Engineer: The target is a structural protein from Desulfonatronum sp. SC1, with this sequence: MHQNNTDGIFEQFSTFEYGLRAMIKQVKTDIDKGHNSIAKLISKYAPSKENTTENYIKYVAAQTGIDRNAGLVSTKTALRNLIKAMVRFENGQNYPVSDKQFEEAYKLL

The starting antibody Fv, numbered sequentially along each chain, is: VH: EVQLQQSGPELVKPGASVKMSCKASGYTSAFDFMHWNKQSHGKSLEWIGYIFPASEAAGYNHKFKGKATLTVDKSSSTAYMDVRTLTSEDSAVYYCGRGLLFPIEYWGQGTTLTVSS VL: DVLMTQTPLSLPVSLGDQASISCRSSQTLLDVDGNNFLEWYLQKPGQSPKLLIYKASNRASGVPDRFSGSGSGTDFTLKISRVEAEDLGVYYCFQAFQLPLTFGGGTKLEIK

In silico complex, binder last:
Amino acid sequence: MHQNNTDGIFEQFSTFEYGLRAMIKQVKTDIDKGHNSIAKLISKYAPSKENTTENYIKYVAAQTGIDRNAGLVSTKTALRNLIKAMVRFENGQNYPVSDKQFEEAYKLL
Amino acid sequence: EVQLQQSGPELVKPGASVKMSCKASGYTSAFDFMHWNKQSHGKSLEWIGYIFPASEAAGYNHKFKGKATLTVDKSSSTAYMDVRTLTSEDSAVYYCGRGLLFPIEYWGQGTTLTVSS
Amino acid sequence: DVLMTQTPLSLPVSLGDQASISCRSSQTLLDVDGNNFLEWYLQKPGQSPKLLIYKASNRASGVPDRFSGSGSGTDFTLKISRVEAEDLGVYYCFQAFQLPLTFGGGTKLEIK
């Protein structure tokens, strides 16, 4: 069950994959709880700067091809596309998320 | 740019506890991880653990489990570390660090903790 | 835990010299996608650490191109092509592959 006073999950996976899992889980949960459009979702995550929030929403909508007010369902494909766009906005090209990295993190849900 | 401001130096007696803070200002991501690191005088850095503010979940280096407790107040963008049952071995500079997933991109200025009789 | 071993412990140089710092991990840091989760930090006297290199070879934003990282798996190198006074301090390698995250022991770059 537990391994060596650590969460056993960390002993088998890279730190990046575990961090990505945490992000995926949070985004999925928030969509399922009713933050189910790009506009609603991003507004929850970026409340501290209104013009940054608007730019973030526009960026994610453009990257995913999903209208900012369209209803989201937390399918694996939707989460992959959203997460990749969100990480790119936050980090630019410094730490892109590959499909393989997403798949490994998603398995940990 | 993200700035991390840590609480001021602490001088405490053995057996006490201390709570230090790390406040983020500027642009921050809800998905940043907040890390804590210890550096004893003249020595290398030791990773203590992280906290993920979005879920408030924390993970610890086994060496610090039971010694350090990480928490966060999302409304003020402030992370906290409680260190308990202090001994002279806990005297160090403690750094917070922050980054989207990894690596640690931004570091606080450090909080000096001195545990002395 | 992954042990990170740096050599040398101290590296005296003259300004303008090339410097080379080695880091060896006790386990591979290479993931299934071919990424090496090895980072380099510089801690200048009296300052907090600053990220220089991530994923073994990528320079962080604002880091001069005289810094380069190389290596894979368990053996990694940081090179400084022409040392400037602002480069002096202690260099740490750091693995972000496996918990607990671990630092190397440090290499002090100093004027001889």

Analyst: All structures and binding effects here come from computation, not measurement.

Engineer: Is the heavy-chain Glu105Asp variant expected to keep, gain or lose binding?

Analyst: It is likely to keep it. Glu105, in CDR-H3, only grazes target Asn91, and the shorter Asp makes no lasting contact, so there seems to be little at stake. The starting design remains the reference.

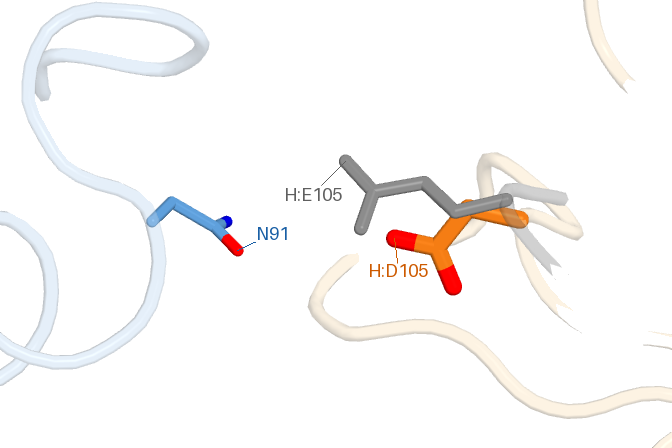
Heavy-chain Glu105Asp near target Asn91, with the old side chain in gray, the new one in orange and target residues in blue. These views use one predicted model apiece and draw its polar contacts as dashes; a bond that most other predictions lack is treated as absent in the text.

Engineer: True or false: light-chain Asp33Tyr weakens binding.

Analyst: False; predicted binding barely shifts. In CDR-L1, Asp33 hydrogen-bonds to target Ser98 and forms a salt bridge with Lys100. Tyr instead lies against Lys100, Gln101 and Glu104, with hydrogen bonds to Glu104 and the Lys100 backbone. The trade looks even, and Asp stays.

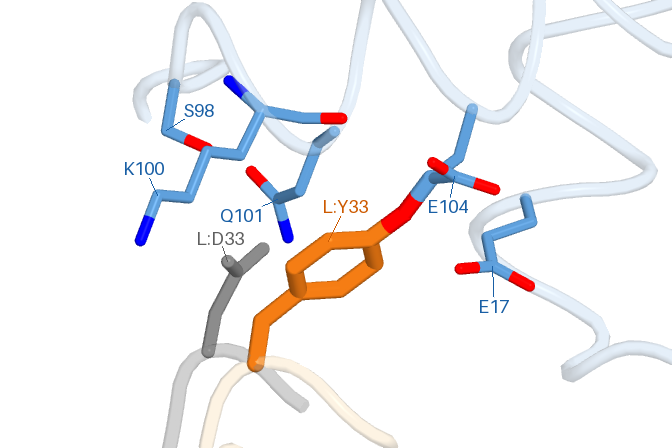
Light-chain Asp33Tyr with target Ser98, Lys100, Gln101 and Glu104.

Engineer: In what direction, if any, would heavy-chain Phe102Ile move binding?

Analyst: It stays about level in the prediction. This CDR-H3 residue swaps target Thr15 for Tyr95 as the binder shifts. Nearby, heavy-chain Phe33 gains target Ala22 while heavy-chain Leu100 loses Asn91. Gains and losses appear to cancel, and the reference is unchanged.

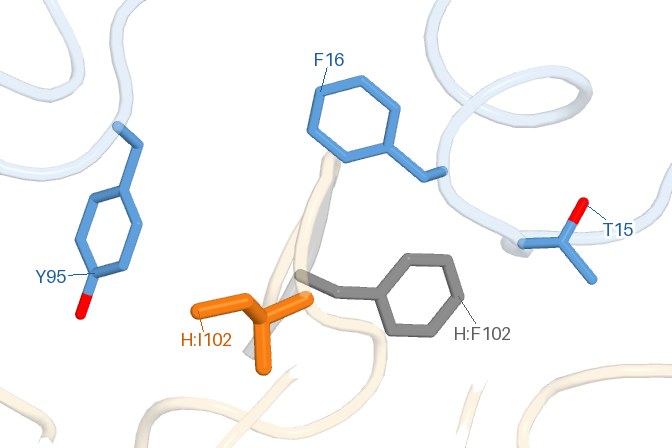
Heavy-chain Phe102Ile with target Thr15, Phe16 and Tyr95.

Engineer: Is light-chain Ala96His bad news for binding?

Analyst: No, it is predicted to be good news. Ala96, in CDR-L3, offers only a backbone hydrogen bond to target Thr15. His keeps that, and its ring both touches and hydrogen-bonds to target Tyr95. Light-chain Glu39 also bonds to Tyr95, though light-chain Leu101 loses Thr15. A polar ring plausibly suits a tyrosine, which offers both a flat face and a hydroxyl. This variant becomes the reference.

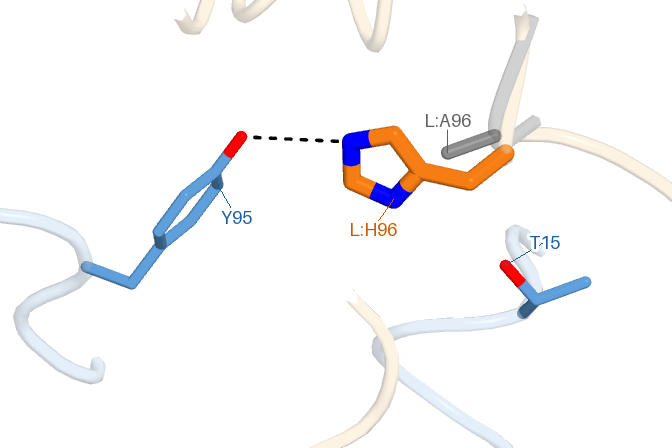
Light-chain Ala96His with target Thr15 and Tyr95.

Engineer: Does the heavy-chain Phe31Thr variant bind more poorly than the reference?

Analyst: Yes, it is expected to. Phe31, in CDR-H1, nestles among target Met23, Gln26, Val27, Tyr45 and Met86. With Thr, the complex cannot be placed reliably, so the new contacts are unknown. A small, partly polar side chain probably serves this largely hydrophobic patch poorly. The edit is dropped.

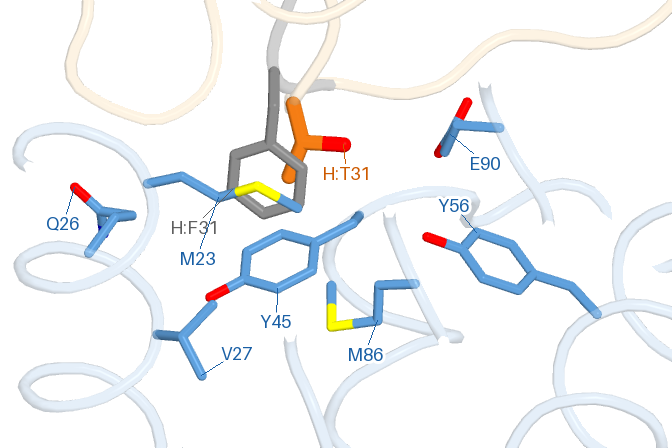
Heavy-chain Phe31Thr with target Met23, Gln26, Val27, Tyr45 and Met86.

Engineer: Would heavy-chain Ser29Glu count as affinity maturation?

Analyst: No, it sharply erodes predicted affinity. Ser29, also in CDR-H1, hydrogen-bonds to target Glu90. The variant has no trustworthy binding geometry, but a likely explanation is that a longer, negative side chain replaces a hydrogen-bond donor beside another carboxylate. Ser stays.

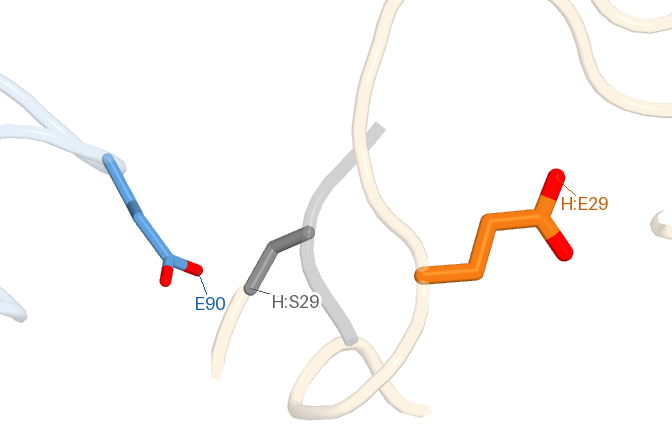
Heavy-chain Ser29Glu with target Glu90.

Engineer: Should heavy-chain Leu101Phe keep, gain or lose binding?

Analyst: It is likely to gain. Leu101, in CDR-H3, rests against Phe16, Leu20 and Met23 on a target helix. Phe retains these and adds Gly19, while light-chain Phe97 gains a backbone hydrogen bond to target Thr15. Glycine has no side chain, which may leave room for the broader ring to settle against the helix. This is the new reference.

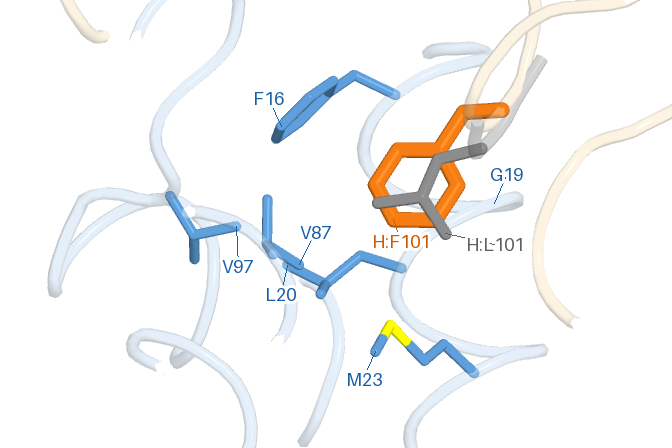
Heavy-chain Leu101Phe with target Phe16, Gly19, Leu20 and Met23.

Engineer: True or false: on this reference, light-chain Asp33Tyr makes a weaker binder.

Analyst: False; computed binding again hardly moves. Here Asp33 hydrogen-bonds to target Ser98 and Gln101, whereas Tyr simply leans on Lys100 and Gln101. A few other contacts fade, including light-chain Asp31's bond to Gln101. Two level results suggest a tolerant position, and Asp is kept.

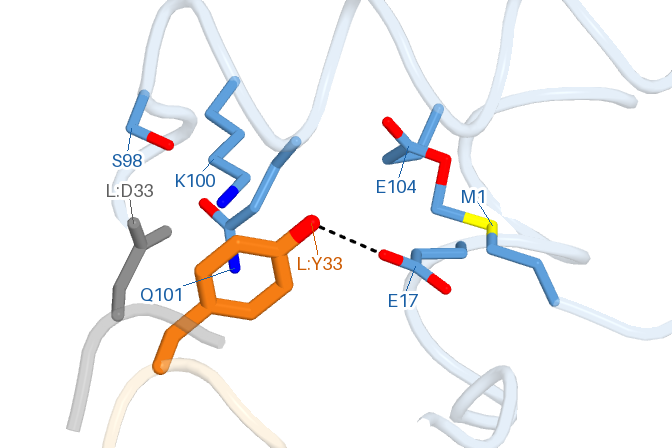
Light-chain Asp33Tyr with target Ser98, Lys100 and Gln101.

Engineer: Which way, if any, would light-chain Leu99Tyr move binding?

Analyst: Steeply downward, by prediction. Leu99, in CDR-L3, touches target Thr15, and Tyr reaches Phe10 as well. However, heavy-chain Tyr27 and Ser29 lose packing against target Glu90, and heavy-chain Phe101 exchanges Met23 for Val87. The extra bulk may unsettle the fit elsewhere, so Leu remains.

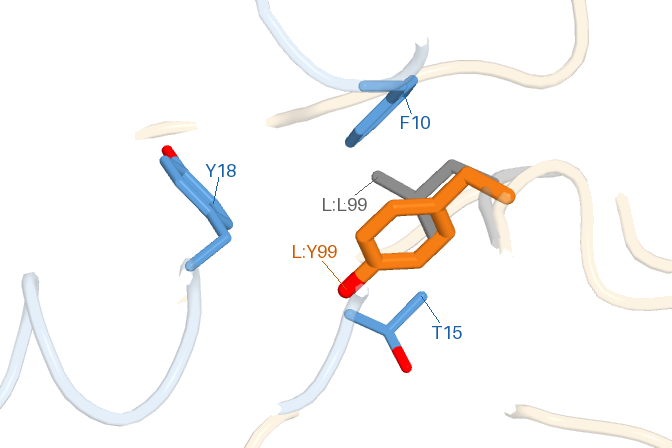
Light-chain Leu99Tyr with target Phe10, Thr15 and Tyr18.

Engineer: Is heavy-chain Tyr50Asn bad news?

Analyst: Yes, modelled binding falls. Neither residue at this CDR-H2 position holds a stable target contact here, so direct contacts do not explain it. Light-chain hydrogen bonds to target Gln101 and Thr15 disappear, which hints that Tyr supports the surrounding loops. The reference stands.

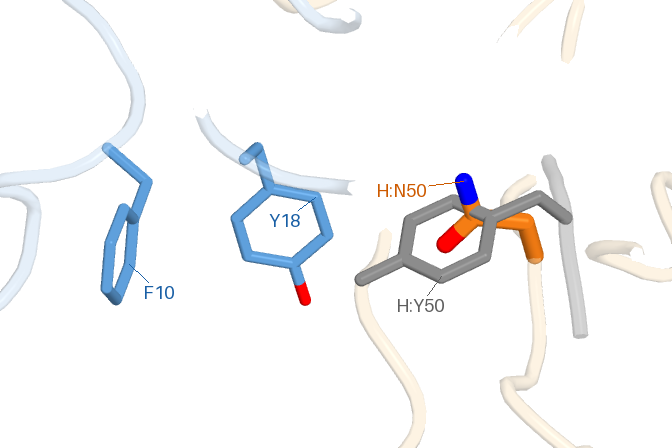
Heavy-chain Tyr50Asn with target Phe10 and Tyr18.

Engineer: Is it true that the heavy-chain Phe31Leu variant binds more poorly than the reference?

Analyst: No, it is predicted to bind more strongly. Leu keeps target Met23 and Tyr45 but gives up Gln26, Val27 and Met86. Meanwhile, heavy-chain Ala30 gains a backbone-to-backbone hydrogen bond with Tyr45, and heavy-chain Phe52 reaches Gln26. Heavy-chain Asp32 also ends up near the like-charged target Glu90. Unlike Thr, Leu may supply enough hydrophobic bulk, while letting the loop sit closer than Phe does. This variant takes over as the reference.

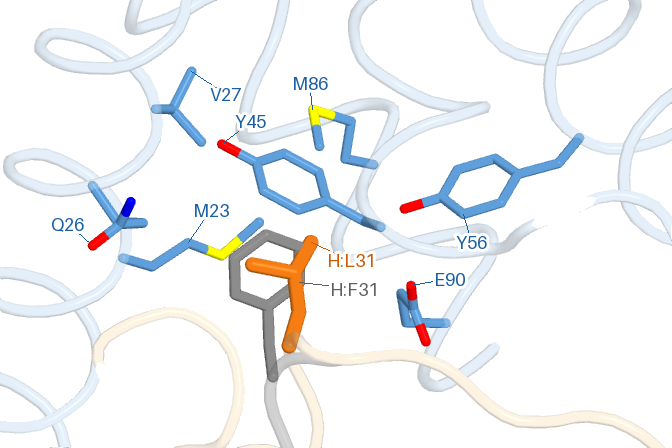
Heavy-chain Phe31Leu with target Met23, Gln26, Val27, Tyr45 and Met86.

Engineer: Would heavy-chain Ala58Leu be an affinity-maturing edit?

Analyst: No, computed affinity declines. Ala58, in CDR-H2, just brushes target Asn4, and Leu finds no steady partner. Heavy-chain Phe52 loses target Gln26, and heavy-chain Tyr50 and Phe102 lose their contacts with Tyr18 in this reference. The larger side chain may disturb its neighbours, and it is not kept.

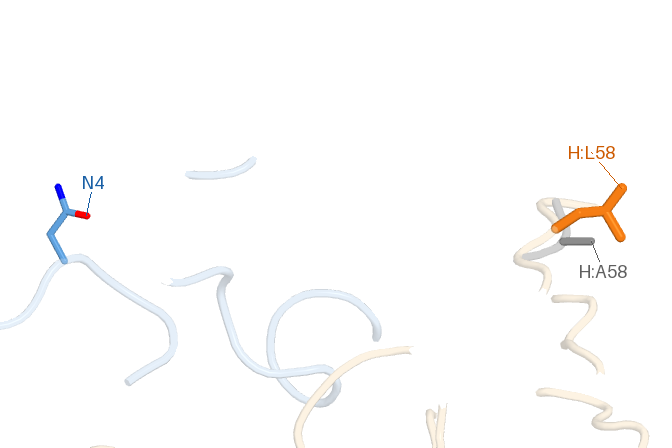
Heavy-chain Ala58Leu with target Asn4.

Engineer: Is heavy-chain Phe52Gln expected to keep, gain or lose binding?

Analyst: It is likely to lose a great deal. Phe52, in CDR-H2, covers target Ala22, Met23 and Gln26, while Gln scarcely reaches Ala22. The contacts with target Tyr18 go too. A flexible amide apparently cannot replace a broad nonpolar ring on this helix face, so Phe stays.

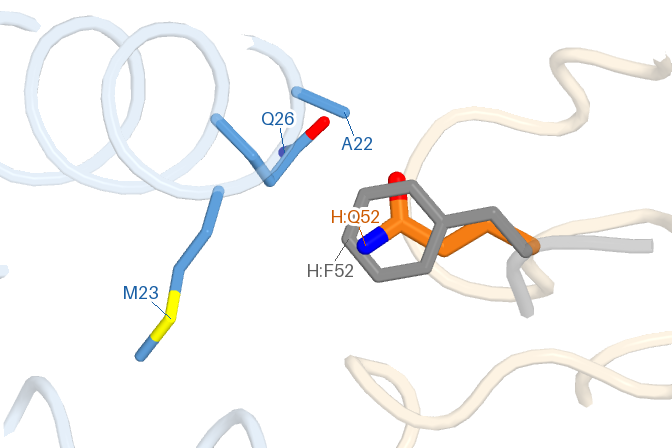
Heavy-chain Phe52Gln with target Ala22, Met23 and Gln26.

Engineer: True or false: heavy-chain Ser29Ala weakens binding.

Analyst: True, according to the prediction. Removing the hydroxyl removes the hydrogen bond to target Glu90. Ala only skims Tyr45 and Glu90, and the binder shifts. Together with the Glu variant, this suggests that the position needs a donor as well as a small size. Ser is retained.

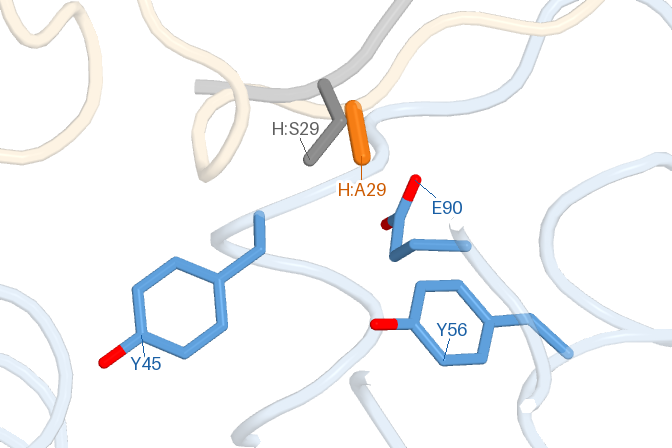
Heavy-chain Ser29Ala with target Tyr45, Tyr56 and Glu90.

Engineer: In what direction, if any, does light-chain Leu99Gly move binding?

Analyst: Far downward, as modelled. In this reference Leu99 meets target Phe10 and Thr15, whereas Gly makes only faint contact with Phe10 and Glu11. The binder moves, with light-chain Phe97 losing target Ser14 and heavy-chain Leu100 losing Glu90. Since Tyr also fares badly, a medium-sized hydrophobic side chain seems to fit best, and Leu stays.

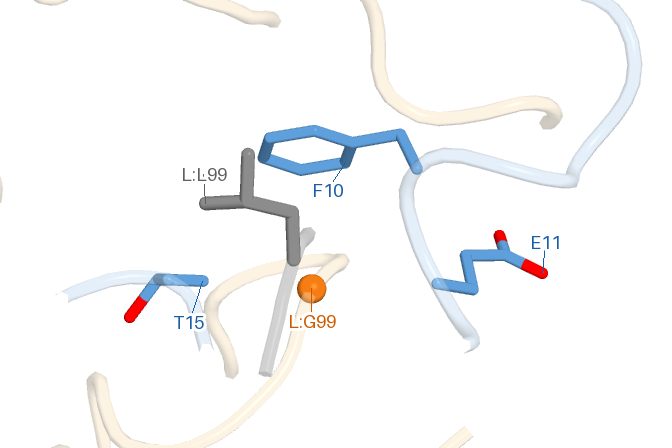
Light-chain Leu99Gly with target Phe10, Glu11 and Thr15.

Engineer: Is heavy-chain Asp32Gln bad news for binding?

Analyst: No, it is very good news for predicted binding. Asp32, in CDR-H1, holds a negative charge close to target Glu90. Neutral Gln hydrogen-bonds to both the side chain and the backbone of Glu90. Turning repulsion into attraction probably outweighs the contacts lost with target Phe10, Thr15 and Tyr18. The edit is carried forward.

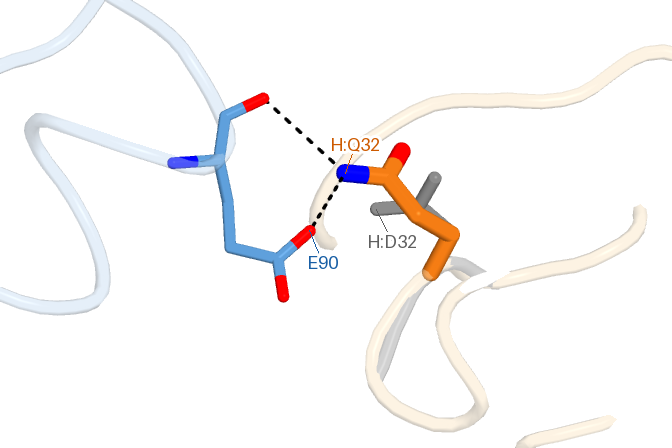
Heavy-chain Asp32Gln with target Glu90.

Engineer: Which design is best overall?

Analyst: That one, combining light-chain Ala96His with heavy-chain Leu101Phe, Phe31Leu and Asp32Gln. It is predicted to bind far better than the start, with a confidently modelled interface. Its sequence is: VH: EVQLQQSGPELVKPGASVKMSCKASGYTSALQFMHWNKQSHGKSLEWIGYIFPASEAAGYNHKFKGKATLTVDKSSSTAYMDVRTLTSEDSAVYYCGRGLFFPIEYWGQGTTLTVSS VL: DVLMTQTPLSLPVSLGDQASISCRSSQTLLDVDGNNFLEWYLQKPGQSPKLLIYKASNRASGVPDRFSGSGSGTDFTLKISRVEAEDLGVYYCFQHFQLPLTFGGGTKLEIK

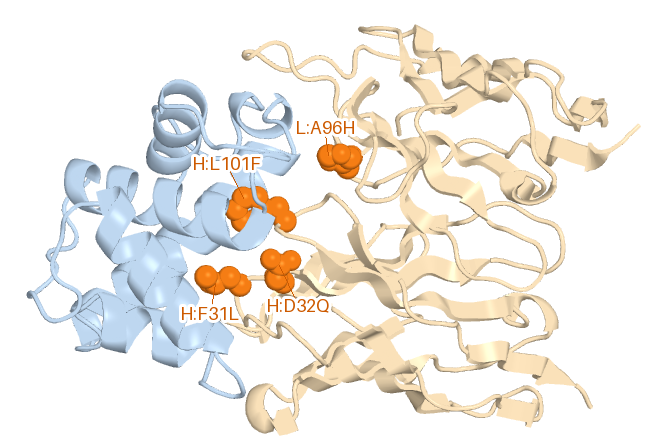
The final complex, with the target in pale blue, the binder in pale orange and side chains that differ from the start as orange spheres.

Engineer: What does this target want from a binder?

Analyst: The predictions favor neutral hydrogen-bond donors around target Glu90, supplied by heavy-chain Tyr27, Ser29 and Gln32. Along the target helix from Phe16 to Gln26, they favor aromatic rings at heavy-chain 52 and 101. Medium-sized hydrophobic residues suit heavy-chain 31, against target Met23 and Tyr45, and light-chain 99, against Thr15. Target Tyr95 rewards a hydrogen-bonding ring at light-chain 96. Heavy-chain 102 and 105 and light-chain 33 tolerate the substitutions tried.

The predictions disfavor negative charge beside target Glu90, losing the hydroxyl at heavy-chain 29, small or polar replacements at heavy-chain 31, 50 and 52, added bulk at heavy-chain 58, and either a much larger or a much smaller residue at light-chain 99.